Student: The target is a bacterial hemerythrin-like domain-containing protein.

Target sequence: MKFTIPLPLQHEHEALHEELRLATQAEGEVGEAAKTLAQLMHPHFVKEDQFALPPLGLLAALARGEWSAEMAEVLTLTDQLEAELPQMLAEHKAIVAALNTLRDAAARTGRSDIVTFAEALTEHARTEEEVMYPAAVLVGQVVRQRLSPRAPTAE

Starting antibody Fv: VH: QVQLQESGPGLVKPSETLSLTCSVSGGSDKYYSSTWIRQPPGKGLEWVGYITWDWLENYNPSLKSRITISVAPSKNHFSLELTSMTAADTAVYYCARFPEYPPNPPFYWGQGTLVTVSS VL: DIVMTQSPVSLPVTPGEPASISCNSSQSLVDSDGYNDLDWYLQKPGQSPKLMIYLASKRGFGVPDRFSGSGSGTDFTLKISRVEAEDVGVYYCMQRVQPPWTFGPGTRVDIK

In silico complex, binder last:
């Protein structure tokens, strides 16, 4: 079974990727700061697309009480997220530091569009830490618990 | 199954621009770098550059002012343009795709195409 | 740039005997996830390079278990426990920890 990131999140990631690409094309210190940020973001985006966020694709179905045997395959992804989470949070710290540098450079040169982008991506990283990653971990916990043949049942 | 094939001229005159295309069949993997590597006859391998799945370009500093690497929107082909060719640019040119994360196989290589720079 | 060196330059071998090739880098090849981003390739005349070892120690698909890789950081070794005629060619190490990606100069393995 292939797990996909929910469409609203996919669209947000695509918009942020495009804004980052445009920022790297800016002249001077803004462009250089954006290229530094892009180097940090690039491998991080791959991890999110491959294992960290696709489990969120099960949220709606699980909330409705829906099940299929193929959902157990999500545990490969959620186990990997749990194992990688300390490193991914460390990557977020480096990314936020690079975003602060970019925001400051953009402010000095009057690039309000890039200031807005840097603030949006900073908030997106916080949302991942506080909402999206915990939710993905919980998806794995729910799937694992429901697959347990000895789970107690209250009557 | 992914397969890569180089195409382009085998002979280029000095000072002209080389244009090579790599055709990709058997699927479009999302998280691969589209890469060019070359090998002068009887010599070792030299990385030319790549473009990542999301447009980040990296070029060999020794060549970077002469290199353009691009990827088609469909991701079914990518190209190399190398300007101001000299005899030192005579080489077998390989296209390749390497995973961005994890850094595990499969690694995909084309068969290579010889480009000779001669008057 | 990370400079890659290899030794020996040429390695004549007798079939059935072991062979060992060294690769050294000017900087650590350990990435931020802890992988040693060092690969070994075998290239036979007229062919594309074939992946033999990736991440310093893991065998590529279909690579016989007589091939092994070891090392970490800056010092790496490829070993062939019993060389066979099909093992001749030029062996390259390659780092992918950072651009520009760089190759060692190659070690030619020939049957004596």
């Amino acid at each position: 079974m292939k797990f996909t990131i929910p469409l609203p999140l996919q669209h947000e990631h695509e918009a942020l990727h495009e804004e980052l690409r445009l920022a790297t094309q800016a002249e001077g210190e803004v462009g250089e700061a954006a290229k530094t940020l892009a180097q940090l973001m690039h491998p991080h985006f791959v991890k999110e697309d491959q294992f960290a966020l696709p489990p969120l694709g099960l949220l709606a179905a699980l909330a409705r009480g829906e099940w299929s045997a193929e959902m157990a395959e999500v545990l490969t992804l959620t186990d990997q997220l749990e194992a990688e989470l300390p490193q991914m949070l460390a990557e977020h710290k480096a990314i936020v530091a690079a975003l602060n540098t970019l925001r400051d450079a953009a402010a000095r040169t009057g690039r309000s569009d890039i200031v807005t982008f840097a603030e949006a991506l900073t908030e997106h990283a916080r949302t991942e830490e506080e909402v999206m990653y915990p939710a993905a971990v919980l998806v794995g916990q729910v799937v694992r618990q429901r697959l347990s043949p000895r789970a107690p049942t209250a009557e | 199954q992914v397969q890569l094939q180089e195409s382009g001229p085998g002979l280029v005159k000095p000072s002209e621009t080389l244009s090579l295309t790599c055709s990709v069949s058997g699927g479009s993997d999302k998280y691969y770098s589209s890469t060019w590597i070359r090998q002068p006859p009887g010599k070792g391998l030299e990385w030319v550059g790549y473009i990542t799945w999301d447009w980040l370009e990296n070029y060999n500093p020794s060549l970077k002012s002469r290199i353009t690497i691009s990827v088609a929107p469909s991701k079914n082909h990518f190209s190399l343009e190398l300007t101001s060719m000299t005899a030192a640019d005579t080489a077998v040119y390989y296209c390749a795709r390497f995973p961005e994360y994890p850094p595990n196989p499969p690694f995909y290589w084309g068969q290579g195409t010889l480009v000779t720079v001669s008057s | 740039d990370i400079v890659m060196t290899q030794s020996p330059v040429s390695l004549p071998v007798t079939p059935g005997e072991p062979a060992s090739i060294s690769c050294n880098s000017s900087q650590s090849l350990v990435d931020s996830d802890g992988y040693n981003d060092l690969d070994w390739y075998l290239q036979k005349p007229g062919q594309s390079p074939k992946l033999m070892i990736y991440l310093a120690s893991k065998r590529g698909f279909g690579v016989p278990d007589r091939f092994s890789g070891s090392g970490s950081g800056t010092d790496f070794t490829l070993k062939i426990s019993r060389v066979e005629a099909e093992d001749v060619g030029v062996y390259y190490c390659m780092q992918r920890v950072q651009p520009p990606w760089t190759f060692g100069p190659g070690t030619r393995v020939d049957i004596k």

Tutor: Nothing here comes from an assay: the structures and all effects on binding are model predictions.

Student: Numbering each chain sequentially, the first round is light-chain D33→E in CDR-L1. What does the aspartate touch?

Tutor: That is unknown, because the starting design has no reliable pose. The replacement ranks lower and leaves the pose unresolved. Glutamate keeps the negative charge and adds length, but no contacts explain the drop. The start remains the template, the best design so far, on which each round builds.

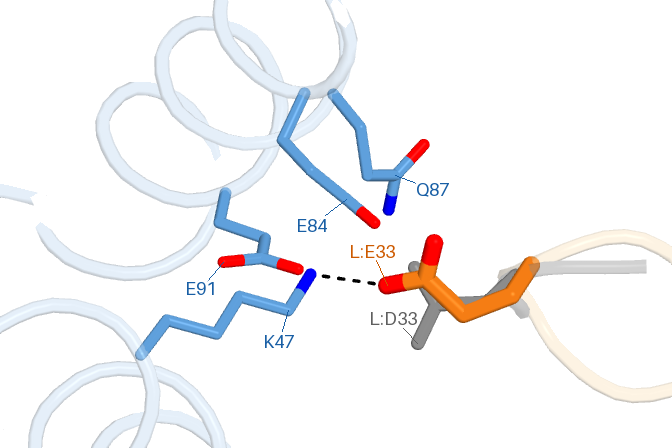
Light-chain D33→E near target K47, E84, Q87 and E91, with the old side chain gray, the new one orange and target residues blue. In every panel, a dashed line is a polar contact in that particular model; only those that persist from model to model count as bonds in the text.

Student: What about heavy-chain D54→Q in CDR-H2?

Tutor: This aspartate has no assignable partners yet either. The replacement is expected to hurt and is dropped. Glutamine is longer and neutral, but with the pose still uncertain, neither property can be blamed.

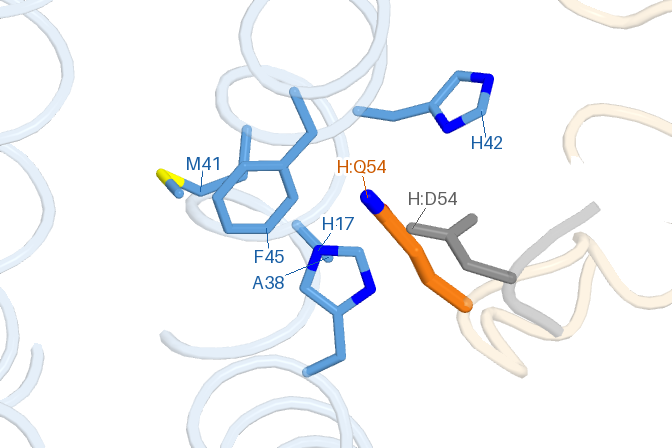
Heavy-chain D54→Q with target H17, A38, M41, H42 and F45.

Student: And light-chain D33→S, again from the start, where its contacts are unknown?

Tutor: Serine is expected to enhance affinity, so this becomes the template. A pose now emerges, with light-chain S33 hydrogen-bonding to target K47 and E84. An acidic side chain may be repelled by E84, which would also fit the glutamate result. A small, neutral hydroxyl can bond with partners of either charge.

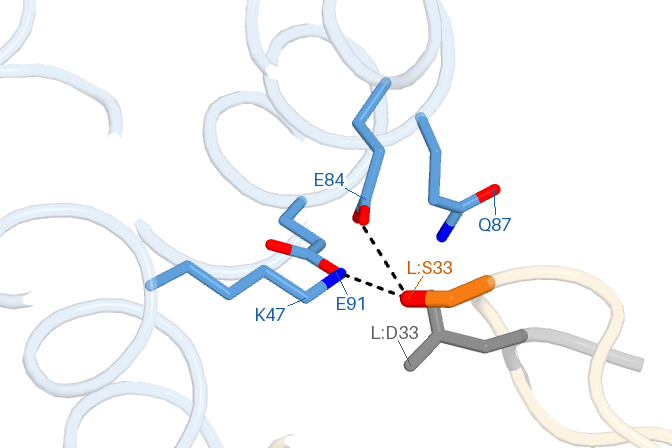
Light-chain D33→S with target K47, E84, Q87 and E91.

Student: Next come two heavy-chain replacements, S34→D in CDR-H1 and P106→K in CDR-H3.

Tutor: Neither original residue contacts the target consistently. The pair ranks higher and is carried forward. The new residues make no lasting contact either, but others shift: heavy-chain Y31 leaves target H42, it and heavy-chain P102 settle against target Q50, and light-chain S32 gains a hydrogen bond to target K47. The effect may come through loop shape, and neither replacement can be credited alone.

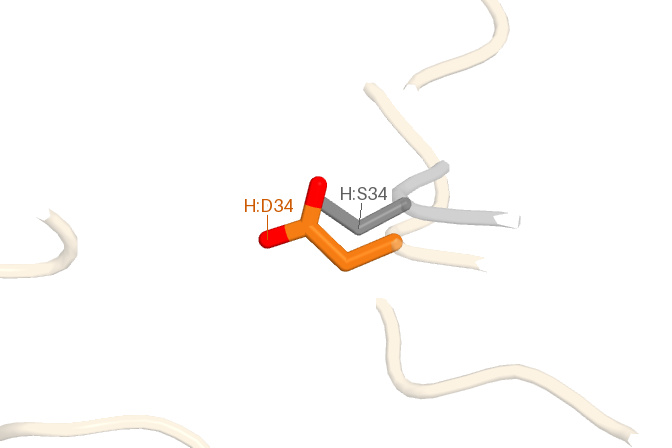
Heavy-chain S34→D, with no target residue close enough to draw.

Student: How does heavy-chain L56→K fare in CDR-H2?

Tutor: The leucine rests against target A38, Q39 and H42. Lysine is expected to reduce affinity sharply, so leucine stays. The model can no longer place the antibody reliably. This helical patch probably favors a nonpolar side chain, and burying a charge without a partner is costly.

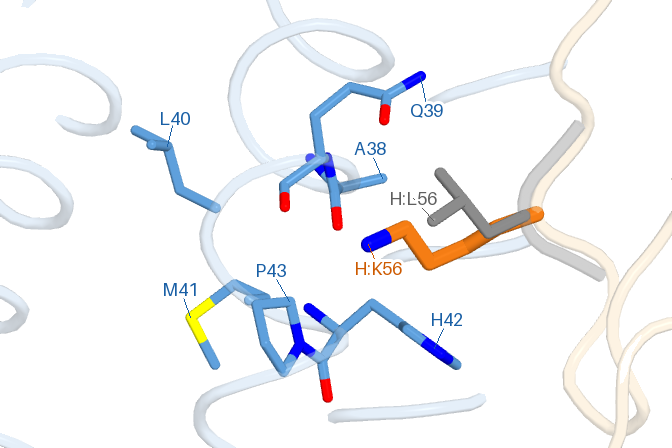
Heavy-chain L56→K, with the variant laid onto the earlier design's pose beside target A38, Q39, H42 and their neighbors.

Student: Suppose that same leucine, against target A38, Q39 and H42, undergoes heavy-chain L56→F.

Tutor: The design ranks lower, and the template stands. Phenylalanine keeps target A38 and H42 and reaches H17, L20 and R21, but gives up Q39. Heavy-chain P102 also loses target Q50. The rigid ring may fit less well than leucine's branched shape, so a wider reach need not be an advantage.

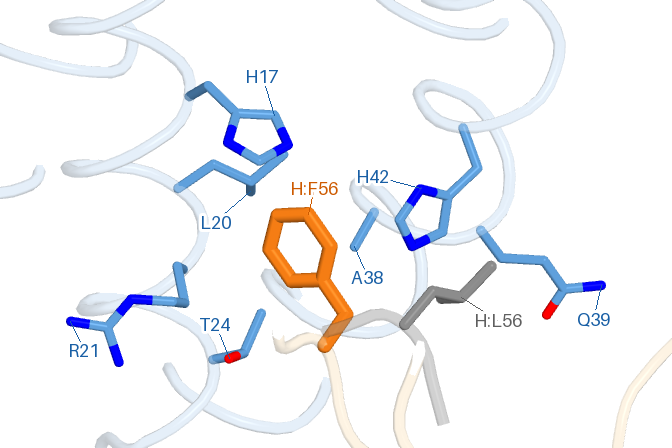
Heavy-chain L56→F with target H17, L20, R21, A38, Q39 and H42.

Student: What happens with heavy-chain D54→H?

Tutor: In the current template, the aspartate hydrogen-bonds to target H17 and H42 and also lies against H17. Histidine is expected to hurt badly and is discarded. No dependable pose remains. A short carboxylate seems well suited to accepting hydrogen bonds from these histidines, which would explain why both glutamine and histidine fall short.

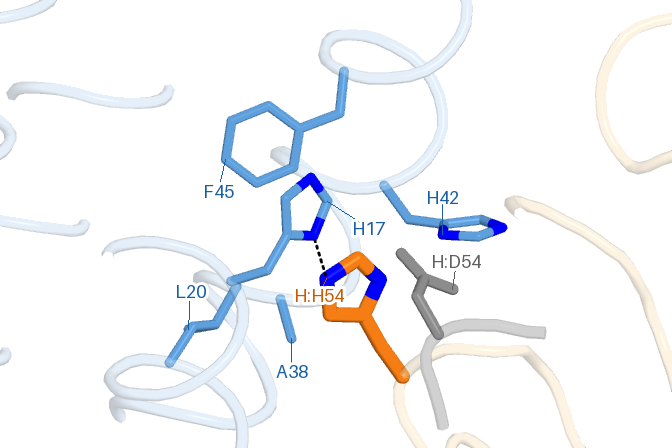
Heavy-chain D54→H with target H17, L20, A38, H42 and F45.

Student: Then heavy-chain P105→A, in CDR-H3?

Tutor: The proline has no persistent partner on the target. Alanine is expected to help and joins the template. It makes no regular contact itself, and heavy-chain P102 loses target Q50, so the contacts don't explain the gain. Removing proline's backbone constraint may let the loop settle more comfortably.

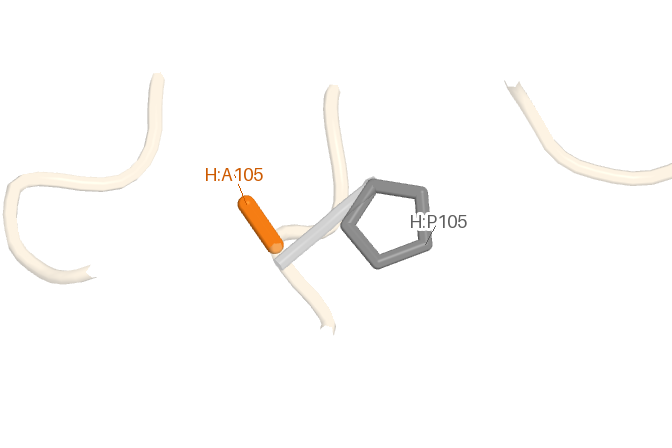
Heavy-chain P105→A, with the old binder laid onto the new pose and no target residue close enough to draw.

Student: In the same loop, what does heavy-chain Y101→K do?

Tutor: The tyrosine lies against target V46, Q50 and F51 and hydrogen-bonds to Q80. The ranking is essentially unchanged, so the template keeps tyrosine. Lysine only grazes target Q50. Meanwhile heavy-chain D54 gains packing against target H42, and heavy-chain Y31 loses target V46. The contacts don't account for the tie, but it suggests that the tyrosine matters less than its footprint implies.

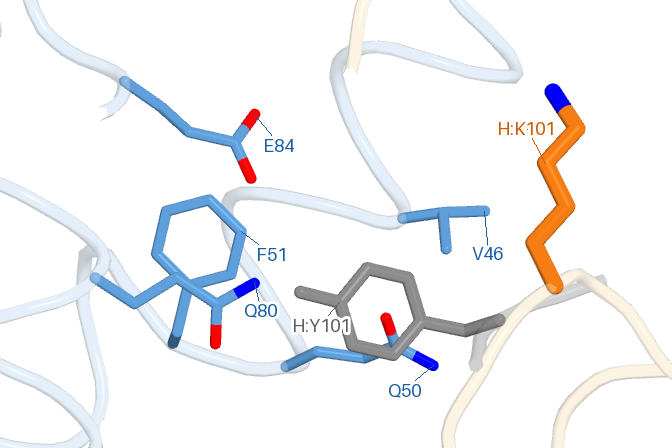
Heavy-chain Y101→K with target V46, Q50, F51, Q80 and E84.

Student: Now heavy-chain N104→S in CDR-H3, together with light-chain V30→L in CDR-L1.

Tutor: Neither starts with a stable target contact. Together they are expected to reduce affinity, and both are left out. The new side chains make no stable contact either. Heavy-chain D54 gains packing against target H42 but loses its hydrogen bond to H17, and light-chain S32 loses its bond to target K47. Those losses may explain the drop, though either replacement could be responsible.

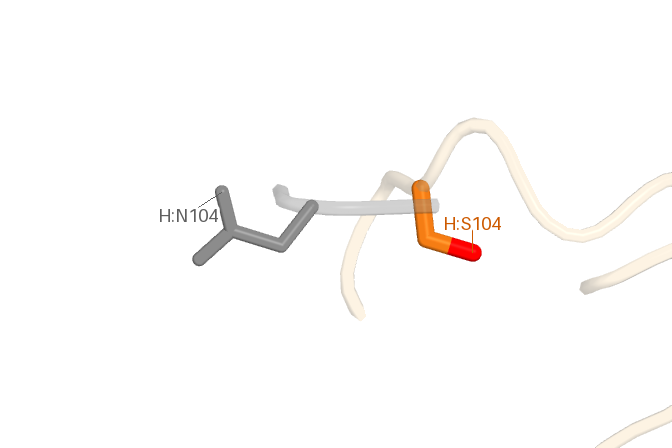
Heavy-chain N104→S, with no target residue close enough to draw.

Student: What about heavy-chain L56→W?

Tutor: Leucine is still covering target A38, Q39 and H42. Tryptophan ranks lower and is not kept. It touches the same residues, but heavy-chain W53 loses target H42, heavy-chain N58 loses its hydrogen bond to target Q39, and heavy-chain Y101 loses target V46. Its bulk probably displaces the surrounding interface. With the lysine and phenylalanine results, this points to a compact, nonpolar residue here.

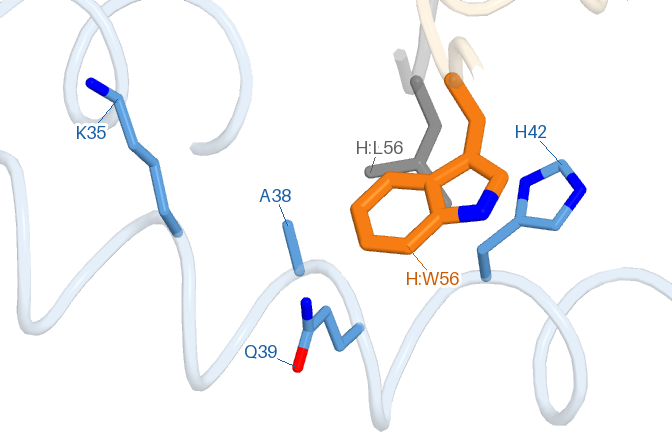
Heavy-chain L56→W with target K35, A38, Q39 and H42.

Student: How about heavy-chain Y31→L in CDR-H1, combined with light-chain S33→Q?

Tutor: The tyrosine sits against target V46, D49 and Q50 and hydrogen-bonds to D49, while the serine bonds to target E84. This pair ranks far lower, leaving the template as it is. The pose becomes uncertain. Leucine lacks tyrosine's ring and hydroxyl, and glutamine may be too long for the serine's place, but their effects cannot be separated.

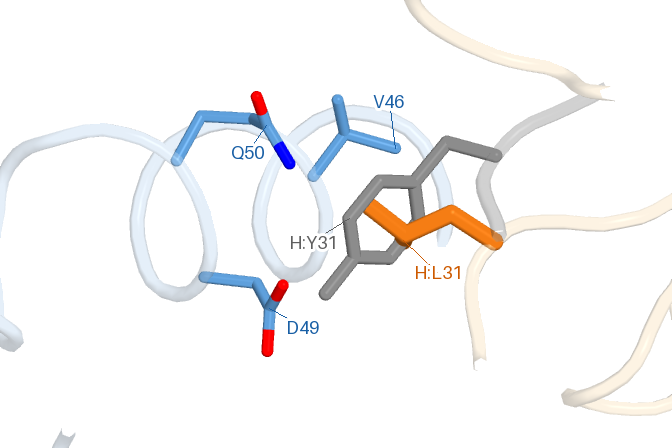
Heavy-chain Y31→L with target V46, D49 and Q50.

Student: And light-chain S32→K, in CDR-L1?

Tutor: This serine hydrogen-bonds to target K47 and E91 and nestles against Q87. A large loss of affinity is expected, so serine is retained. Lysine only brushes target Q87. Heavy-chain N58 also loses its bond to target Q39, although heavy-chain D54 gains packing against target H42. The acidic E91 might seem a good partner, but lysine is probably too long here and may be repelled by target K47.

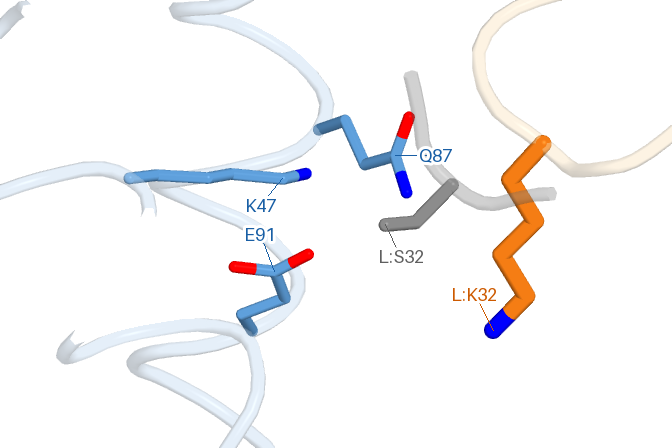
Light-chain S32→K with target K47, Q87 and E91.

Student: What comes of heavy-chain P103→K in CDR-H3?

Tutor: The proline does not regularly touch the target. The replacement is expected to enhance affinity and enters the template. Lysine forms no lasting contact, while heavy-chain D54 gains packing against target H42 and heavy-chain Y31 loses target V46. The same shifts accompany heavy-chain Y101→K without a gain, so they are a weak explanation. Added loop freedom or positive charge near an acidic target might contribute.

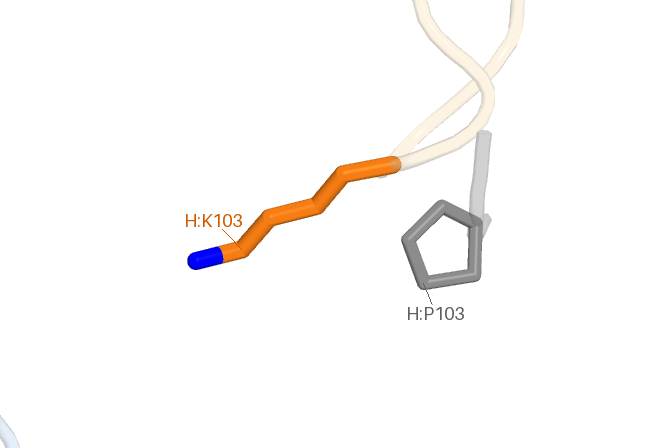
Heavy-chain P103→K, with no target residue close enough to draw.

Student: Which design is best overall?

Tutor: This latest one, carrying light-chain D33→S and heavy-chain S34→D, P103→K, P105→A and P106→K. It ranks far higher than the start, with moderate confidence in its predicted interface.

Final sequence: VH: QVQLQESGPGLVKPSETLSLTCSVSGGSDKYYSDTWIRQPPGKGLEWVGYITWDWLENYNPSLKSRITISVAPSKNHFSLELTSMTAADTAVYYCARFPEYPKNAKFYWGQGTLVTVSS VL: DIVMTQSPVSLPVTPGEPASISCNSSQSLVDSSGYNDLDWYLQKPGQSPKLMIYLASKRGFGVPDRFSGSGSGTDFTLKISRVEAEDVGVYYCMQRVQPPWTFGPGTRVDIK

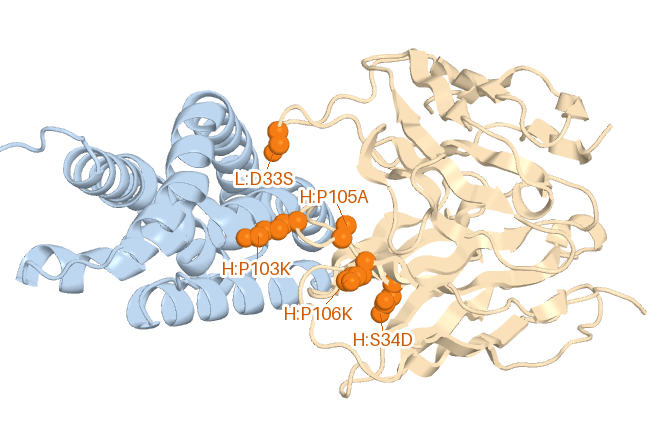
The whole final complex, with the target pale blue, the binder pale orange and side chains that differ from the start as orange spheres.

Student: So what does this target want from a binder?

Tutor: The predictions favor gripping its helices around H42. Heavy-chain D54 suits target H17 and H42 as a short acid, and heavy-chain L56 suits target A38, Q39 and H42 as a compact hydrophobe. Around them, heavy-chain T52, W53 and E100 meet target H42, W55 lies against target R21, and N58 bonds to target Q39, though no round tests these.

Heavy-chain Y31 offers a ring and a hydrogen bond at target D49 and Q50, but is only replaced as part of a pair. Heavy-chain Y101 covers target V46, Q50 and F51, yet lysine does about as well. Small hydroxyls are favored at light-chain 32 and 33, facing target K47, Q87 and E84. Replacing non-contacting CDR-H3 prolines is also favored at heavy-chain 103 and 105.

The predictions argue against acids at light-chain 33, lysine at light-chain 32, glutamine or histidine at heavy-chain 54, and lysine or large aromatic rings at heavy-chain 56.